User: The target is a polyketide cyclase/dehydrase from Marinobacter: MAMYTIEIDETFDVPRNRVFALFADHGRFGKMLGAPVKRIQDSDQADPNGIGSVRKIGIGPLSLEETVIGFEPDSLIEYTITSMSPIRNHMGRIRFEDSGEGGTRVNYTITFEDIVPFTGKVVSAALEQGIRKGIKRVPKLA

The starting binder is a nanobody, numbered sequentially along its chain: QVQLVESGGGLVQAGGSLRLSCAASGSISSYIWMGWYRQAPGKQRELVAAIFRNGNLRYADSVKGRFTLSRDNAKNTVYLQMNSLKPEDTAVYYCNVITKRFYWGQGTQVTVSS

The predicted pose of the binder on its target:
């Protein structure tokens, strides 16, 4: 069983509250990544995207559910897979910081362990490429 | 249905220690995650520390090195040992578990005086 880490660190000339809003809204997050995403459970906090909210990613029997486990406005989003999955102990963390001159630095890390040996390398590569491609849409969508 | 019983909060001087306990109903093997959040007045609830079913630990950056989360599977209980407490650690601390959904305890007040 191996542990995998993805780290993406990017800076955008977009205000932090606007970048955060894009990532925090489950539907807009899905549009950014090019994946079907629907919030299927609201948070019991003021923001329905907050802690305890659940999003469904994908369609039909191959879909995954992720639950928001950390939510600090304009600063932090954390989530984990809470449905059946080919990986375990998945943790996504997205940190948002000012980058100077009104811009935003985003640090996006994902850690997980594979269930079937050697499958985690493929999963890691696909996730990293998908997120890197999607995150380039931030200036357009934010 | 999950029931959570928290204990161990109180008033302590800066630099002091407290140990929080959270006992959960049911088998700990059914939980994806068990841990602690905190909420200071006027602030959002934030993750403090948690443990995955397999024993992996997560800590907020602000508490690393000072707080230690441990688990007693036989008692279905997690403990949060809080050392080197600071006034900014003052908050209501909530136990949390995830099975299919989030379940919260009632909260226990921790107050750190300067």
């Amino acid at each position: 069983m191996a542990m995998y880490t993805i780290e993406i660190d990017e800076t955008f000339d977009v205000p932090r509250n606007r970048v955060f809003a894009l990532f925090a809204d489950h539907g807009r997050f899905g549009k950014m990544l090019g994946a079907p995403v629907k919030r299927i459970q609201d948070s019991d906090q003021a923001d329905p995207n907050g802690i305890g909210s659940v999003r469904k990613i994908g369609i039909g029997p191959l879909s995954l559910e992720e639950t928001v486990i950390g939510f600090e406005p304009d600063s932090l989003i954390e989530y984990t897979i809470t449905s059946m999955s080919p990986i375990r102990n998945h943790m996504g963390r997205i940190r948002f910081e000012d980058s100077g001159e009104g811009g935003t630095r985003v640090n996006y890390t994902i850690t997980f362990e594979d269930i079937v040996p050697f499958t985690g390398k493929v999963v890691s590569a696909a996730l990293e490429q998908g997120i890197r491609k999607g995150i380039k849409r931030v200036p357009k969508l934010a | 249905q999950v029931q959570l019983v928290e204990s161990g909060g109180g008033l302590v001087q800066a630099g002091g220690s407290l140990r929080l306990s959270c006992a959960a109903s049911g088998s700990i093997s059914s939980y994806i995650w068990m841990g602690w959040y905190r909420q200071a007045p006027g602030k959002q609830r934030e993750l403090v520390a948690a443990i995955f079913r397999n024993g992996n630990l997560r800590y907020a950056d602000s508490v690393k090195g000072r707080f230690t989360l441990s688990r007693d599977n036989a008692k279905n209980t997690v403990y949060l040992q809080m050392n080197s407490l600071k006034p900014e650690d003052t908050a209501v601390y909530y136990c949390n578990v995830i099975t299919k959904r989030f379940y919260w305890g009632q909260g226990t007040q921790v107050t750190v005086s300067s």

Where do they meet?

Reply: The nanobody covers a set of strands and neighboring loops. Its framework Tyr37 and CDR3 Phe102 lie against target Ile51 and Ile69, CDR1 reaches target Thr82 and Met91, and CDR2 sits by target Asn89 and Glu113. All structures and binding changes here come from a computational model assessing predicted interfaces, not from measurements.

User: What does serine in place of the binder's Asn54 do?

Reply: It is expected to help, and becomes the running best. Asparagine hydrogen-bonds to target Asn89 and Glu113; serine keeps only the Asn89 bond, while binder Asn56 settles against Asn89. The smaller side chain may let CDR2 fit better.

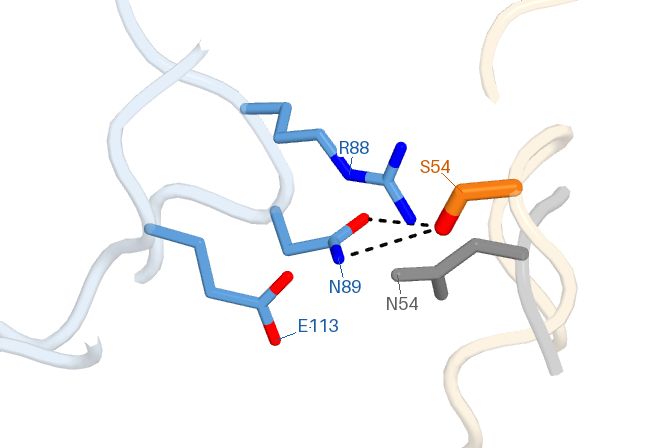
Serine replacing Asn54 near target Arg88, Asn89 and Glu113, with old side chains gray, new ones orange and target residues blue. Only one of the repeated predictions is pictured each time, with dashes for its possible hydrogen bonds; the discussion ignores those that don't recur across predictions.

User: And tryptophan in place of Phe102?

Reply: Predicted affinity is much lower. Both rings touch target Ile51 and Gly52, so contacts explain little, though binder Asn56 leaves target Asn89. The larger ring may fit awkwardly.

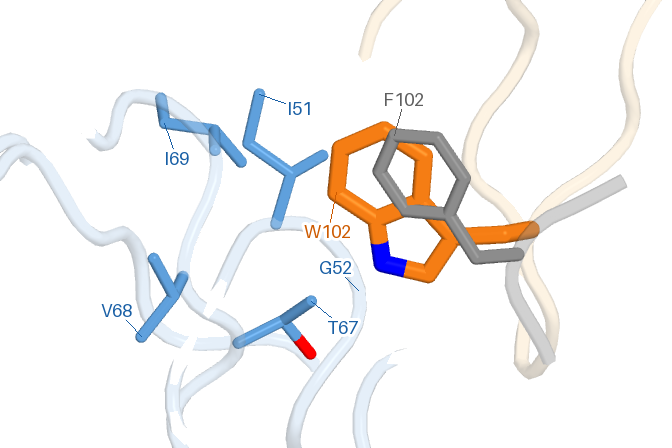
Tryptophan replacing Phe102 near target Ile51 and Gly52.

User: What about valine, histidine and isoleucine in place of CDR3's Ile98, Arg101 and Phe102?

Reply: The calculation disfavors them. Ile102 keeps target Gly52 but loses Ile51, and the faint contacts at binder positions 98 and 101 dwindle. Lost hydrophobic coverage is a plausible cause.

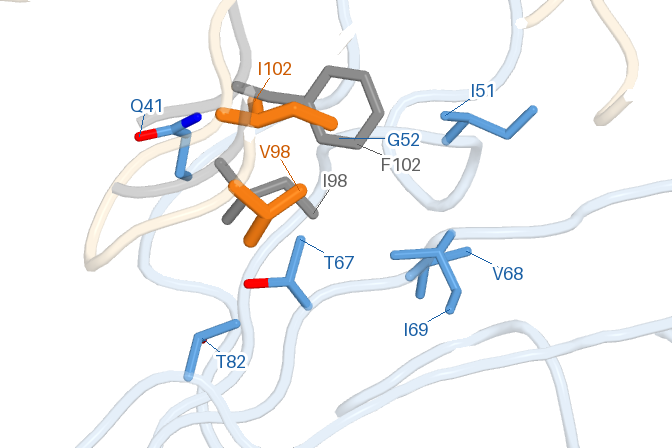
Isoleucine replacing Phe102 and valine replacing Ile98, near target Ile51, Gly52 and Thr82.

User: Tyrosine in place of Asn56, in CDR2?

Reply: That is a predicted gain, and the new running best. The ring retains target Asn89 and reaches Met3. Burying that nonpolar side chain may outweigh what goes elsewhere: binder Arg58's salt bridge to target Glu78 and some packing on Met91.

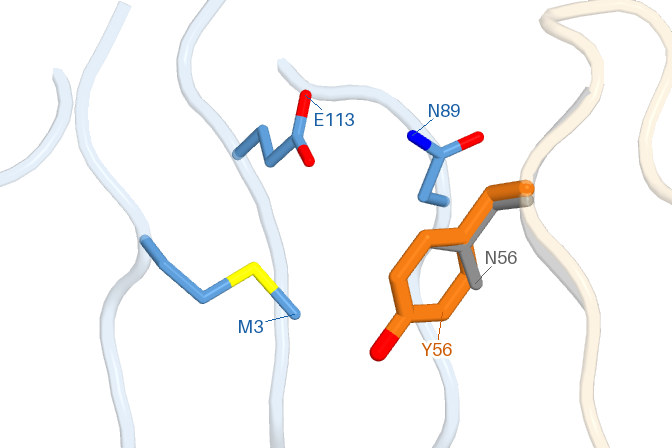
Tyrosine replacing Asn56 near target Met3 and Asn89.

User: Next, tryptophan, asparagine and valine in place of Phe52, Lys100 and Phe102?

Reply: This variant is expected to be a weaker binder. Trp52 adds target Met91 and a hydrogen bond to Thr80, while Asn100 grazes target Gln41. However, Val102 loses target Ile51, Tyr56 loses target Met3, and Trp104 loses its hydrogen bond to target Asp44.

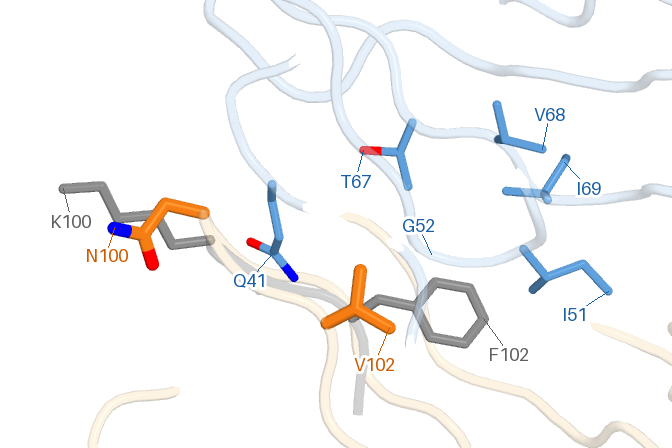
Valine replacing Phe102 and asparagine replacing Lys100, near target Gln41, Ile51 and Gly52.

User: Tyrosine, asparagine and glutamine in place of Arg58, Arg101 and Phe102?

Reply: The prediction is a large loss. Tyr58 stays on target Met91 but drops arginine's hydrogen bond to Thr111, and Asn101 has no lasting contact. Gln102 bonds to the backbone of target Gly52 but leaves Ile51, probably a poor trade on a greasy patch.

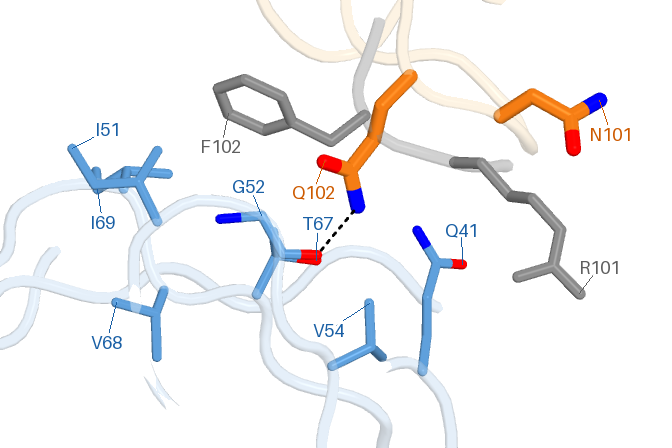
Glutamine replacing Phe102 and asparagine replacing Arg101, near target Gln41, Ile51 and Gly52.

User: How about tryptophan, threonine and leucine in place of Phe52, Ile98 and Arg101?

Reply: They are expected to hurt badly. Trp52 moves from target Asn89 to Ile69, Thr80 and Met91. The smaller, more polar Thr98 loses target Thr82, and Leu101 only brushes target Gln41, as arginine does. The blame cannot be apportioned.

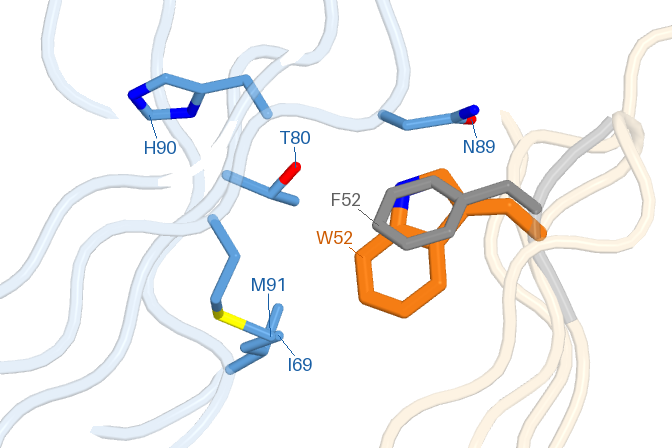
Tryptophan replacing Phe52 near target Ile69, Thr80, Asn89 and Met91.

User: And tryptophan in place of Phe52 alone?

Reply: Predicted affinity is essentially unchanged, so phenylalanine stays. Tryptophan keeps target Asn89, adds Met91 and hydrogen-bonds to Thr80, without a net benefit. This suggests the two preceding losses involve its companion replacements.

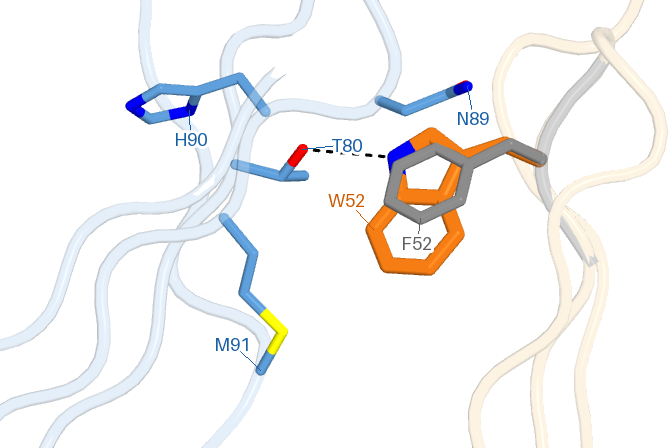
Tryptophan replacing Phe52 near target Thr80, Asn89 and Met91.

User: Tyrosine in place of both Ile32 and Arg58, with asparagine in place of Lys100?

Reply: The calculation favors this variant, which becomes the running best. In CDR1, Tyr32 extends from target Thr82 to Ser83. Tyr58 keeps target Met91 and trades the Thr111 bond for packing and a hydrogen bond with Arg93; removing a positive charge beside that arginine may also help. Asn100 merely skims target Gln41. No single replacement can be credited.

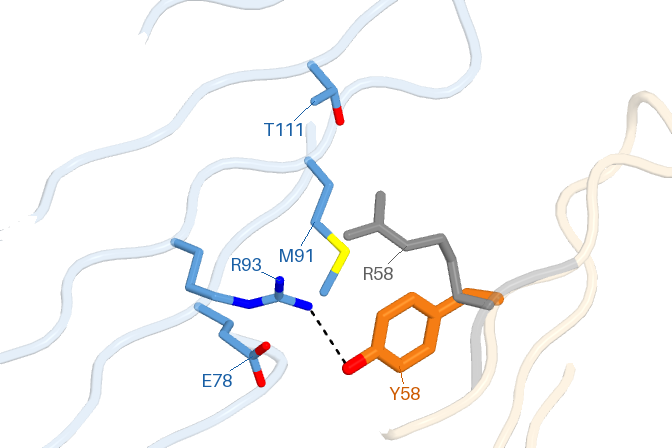
Tyrosine replacing Arg58 near target Met91, Arg93 and Thr111.

User: What does valine in place of Phe102 do by itself?

Reply: It gives a much weaker predicted binder. Phenylalanine spans target Ile51, Gly52 and Thr67, whereas valine reaches only Gly52, and binder Trp104 loses its bond to target Asp44. Hydrophobicity without reach seems insufficient.

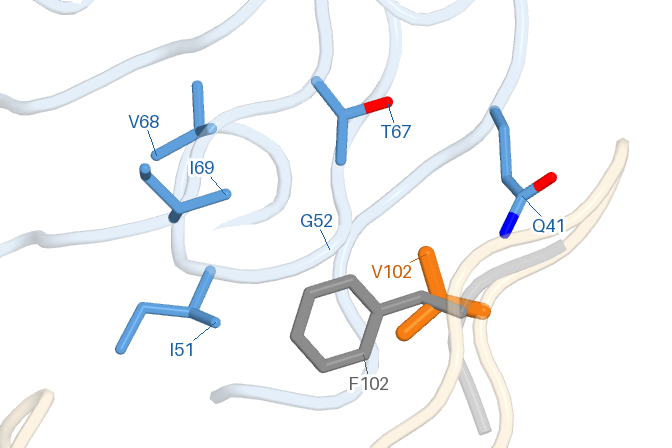
Valine replacing Phe102 near target Ile51, Gly52 and Thr67.

User: And tyrosine in place of both Phe52 and Ile98, with valine in place of Phe102?

Reply: This is strongly disfavored. The model cannot place the binder reliably, so the fate of the contacts with target Asn89, Thr82 and Ile51 is unknown. Val102 alone could account for much of the loss.

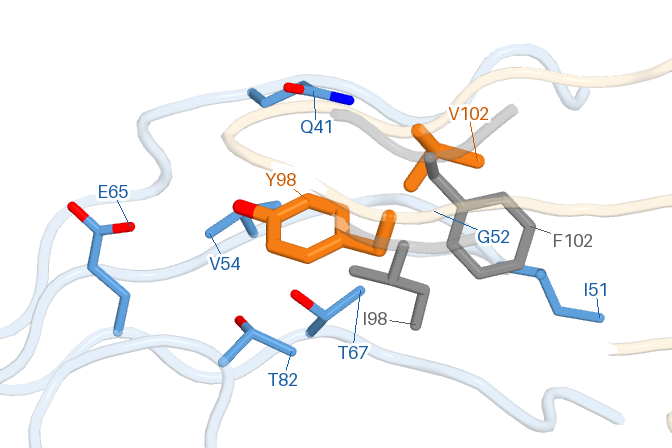
Valine replacing Phe102 and tyrosine replacing Ile98, near target Ile51, Gly52 and Thr82.

User: Phenylalanine in place of Trp33, in CDR1?

Reply: A large predicted loss follows. Either ring touches target Ile69, but binder Glu46 now approaches the like-charged target Glu72, and Trp104's bond to target Asp44 disappears. Tryptophan's bulk may hold the nanobody at a better angle.

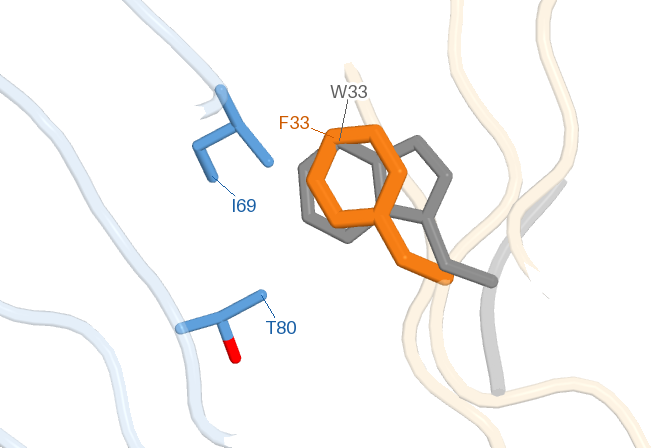
Phenylalanine replacing Trp33 near target Ile69 and Thr80.

User: Proline in place of Tyr56?

Reply: It is expected to hurt. Proline still meets target Asn89 but falls short of Met3, supporting the idea that tyrosine's reach matters.

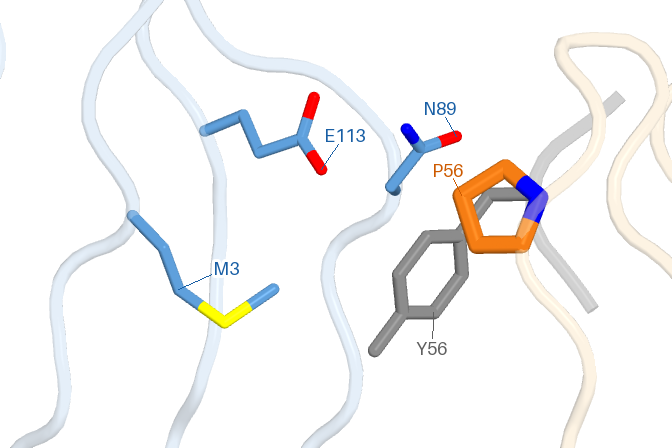
Proline replacing Tyr56 near target Met3 and Asn89.

User: Isoleucine, aspartate and serine in place of Trp33, Ser54 and Phe102?

Reply: Predicted affinity falls sharply. Asp54 forms a salt bridge with target Arg88 but gives up the Asn89 bond. Ile33 scarcely reaches target Ile69, and Ser102 leaves target Ile51, Gly52 and Thr67. One charge pair apparently cannot offset so much lost packing.

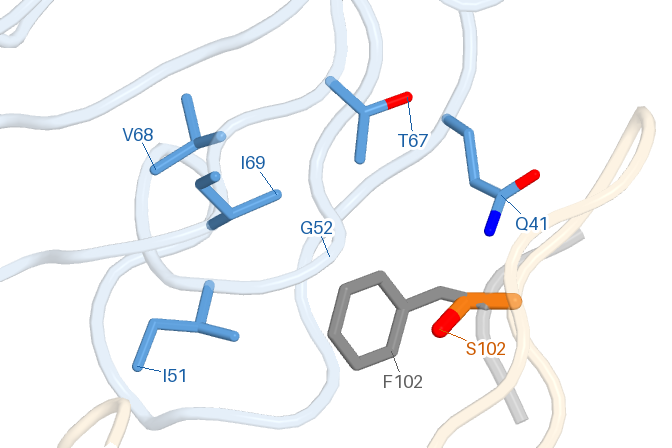
Serine replacing Phe102 near target Ile51, Gly52 and Thr67.

User: Tryptophan in place of both Phe52 and Tyr56, with asparagine in place of Ser54?

Reply: The calculation strongly disfavors it. Trp52 shifts from target Asn89 to Thr80, Asn54 keeps the bond to target Asn89 but loses Arg88, and Trp56 misses target Met3. Three larger side chains may crowd CDR2.

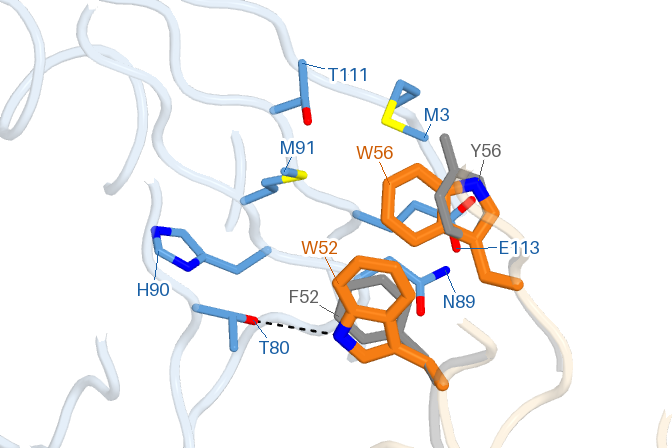
Tryptophans replacing Phe52 and Tyr56, near target Met3, Thr80 and Asn89.

User: Leucine, methionine and tyrosine in place of Phe52, Tyr58 and Arg101?

Reply: This is expected to be a far weaker binder. Leu52 retains target Asn89 and Tyr101 rests on target Gln41. Met58, lacking ring and hydroxyl, keeps target Met91 but loses Arg93, while binder Tyr56 slips off target Met3. Those losses may contribute.

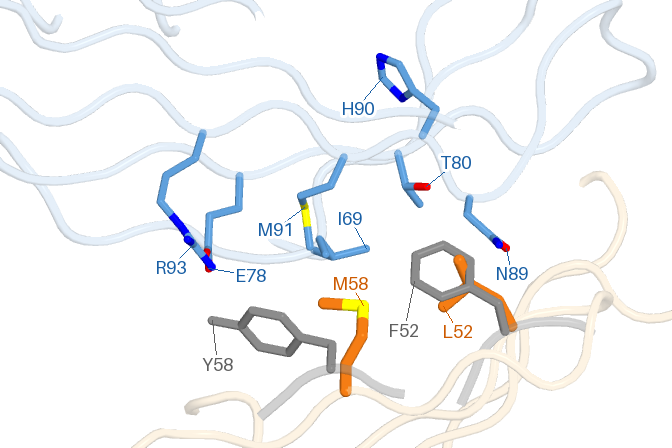
Methionine replacing Tyr58 and leucine replacing Phe52, near target Asn89, Met91 and Arg93.

User: Leucine in place of Ser54?

Reply: It is expected to hurt considerably. Leucine still touches target Arg88, but its side chain cannot hydrogen-bond to Asn89, and binder Glu46 nears target Glu72. Since serine is also favored over asparagine, both small size and polarity seem to count.

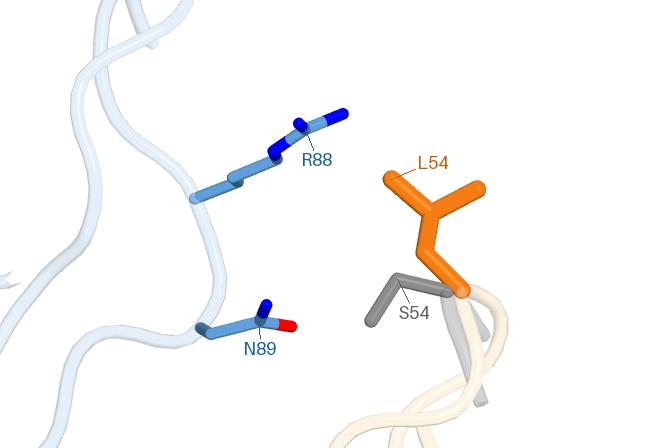
Leucine replacing Ser54 near target Arg88 and Asn89.

User: Leucine, lysine and tyrosine in place of Phe52, Tyr56 and Ile98?

Reply: The predicted loss is large, and no dependable binding arrangement emerges. The replacements remove two rings beside target Asn89 and Met3 and add bulk by Thr82, but there are no reliable new contacts to explain the result.

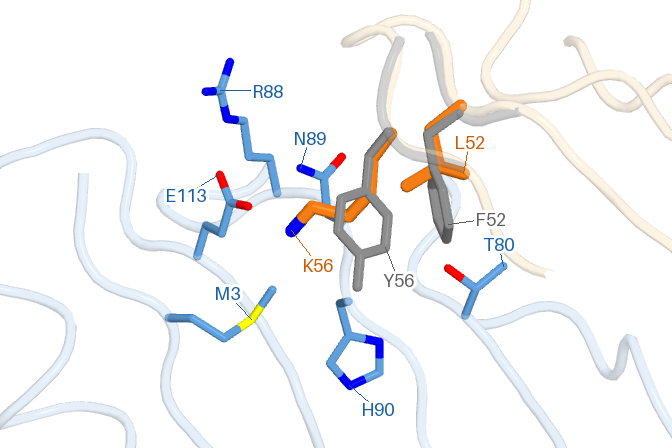
Lysine replacing Tyr56 and leucine replacing Phe52, overlaid on the earlier design's pose near target Met3 and Asn89.

User: Which design comes out best overall?

Reply: The one carrying Tyr32, Ser54, Tyr56, Tyr58 and Asn100. Its predicted affinity is far higher than the starting design's, and its interface is modelled with confidence: QVQLVESGGGLVQAGGSLRLSCAASGSISSYYWMGWYRQAPGKQRELVAAIFRSGYLYYADSVKGRFTLSRDNAKNTVYLQMNSLKPEDTAVYYCNVITNRFYWGQGTQVTVSS

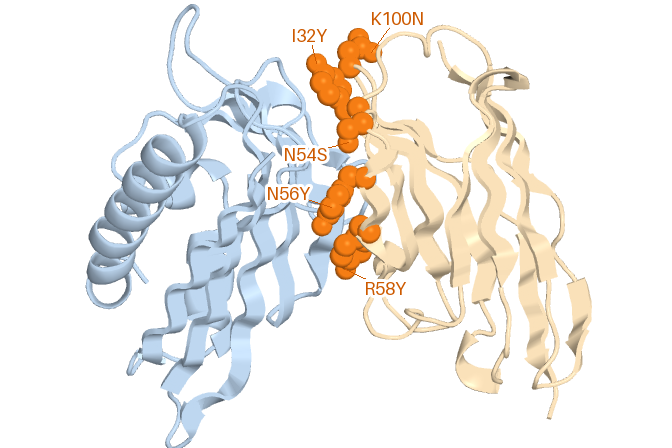
The final complex, with the target pale blue, the binder pale orange and side chains that differ from the start as orange spheres.

User: What does this target want from a binder?

Reply: The predictions favor aromatic cover for its nonpolar surface: binder Phe102 across target Ile51, Gly52 and Thr67, and Trp33 on target Ile69, supported by framework Tyr37 and Trp104. In CDR2, they favor a small polar side chain at 54 bonding to target Asn89, tyrosine at 56 reaching target Met3, and phenylalanine or tryptophan at 52. Tyr58 against target Met91 and Arg93, and Tyr32 against target Thr82 and Ser83, are favored as part of a group with Asn100.

They argue against shrinking Trp33 or Tyr56, putting leucine at 54, or resizing Phe102 in either direction. Keeping Ile98 by target Thr82 looks prudent, though it is never changed alone. An added hydrogen bond or salt bridge does not by itself promise a predicted gain, especially when packing is lost elsewhere.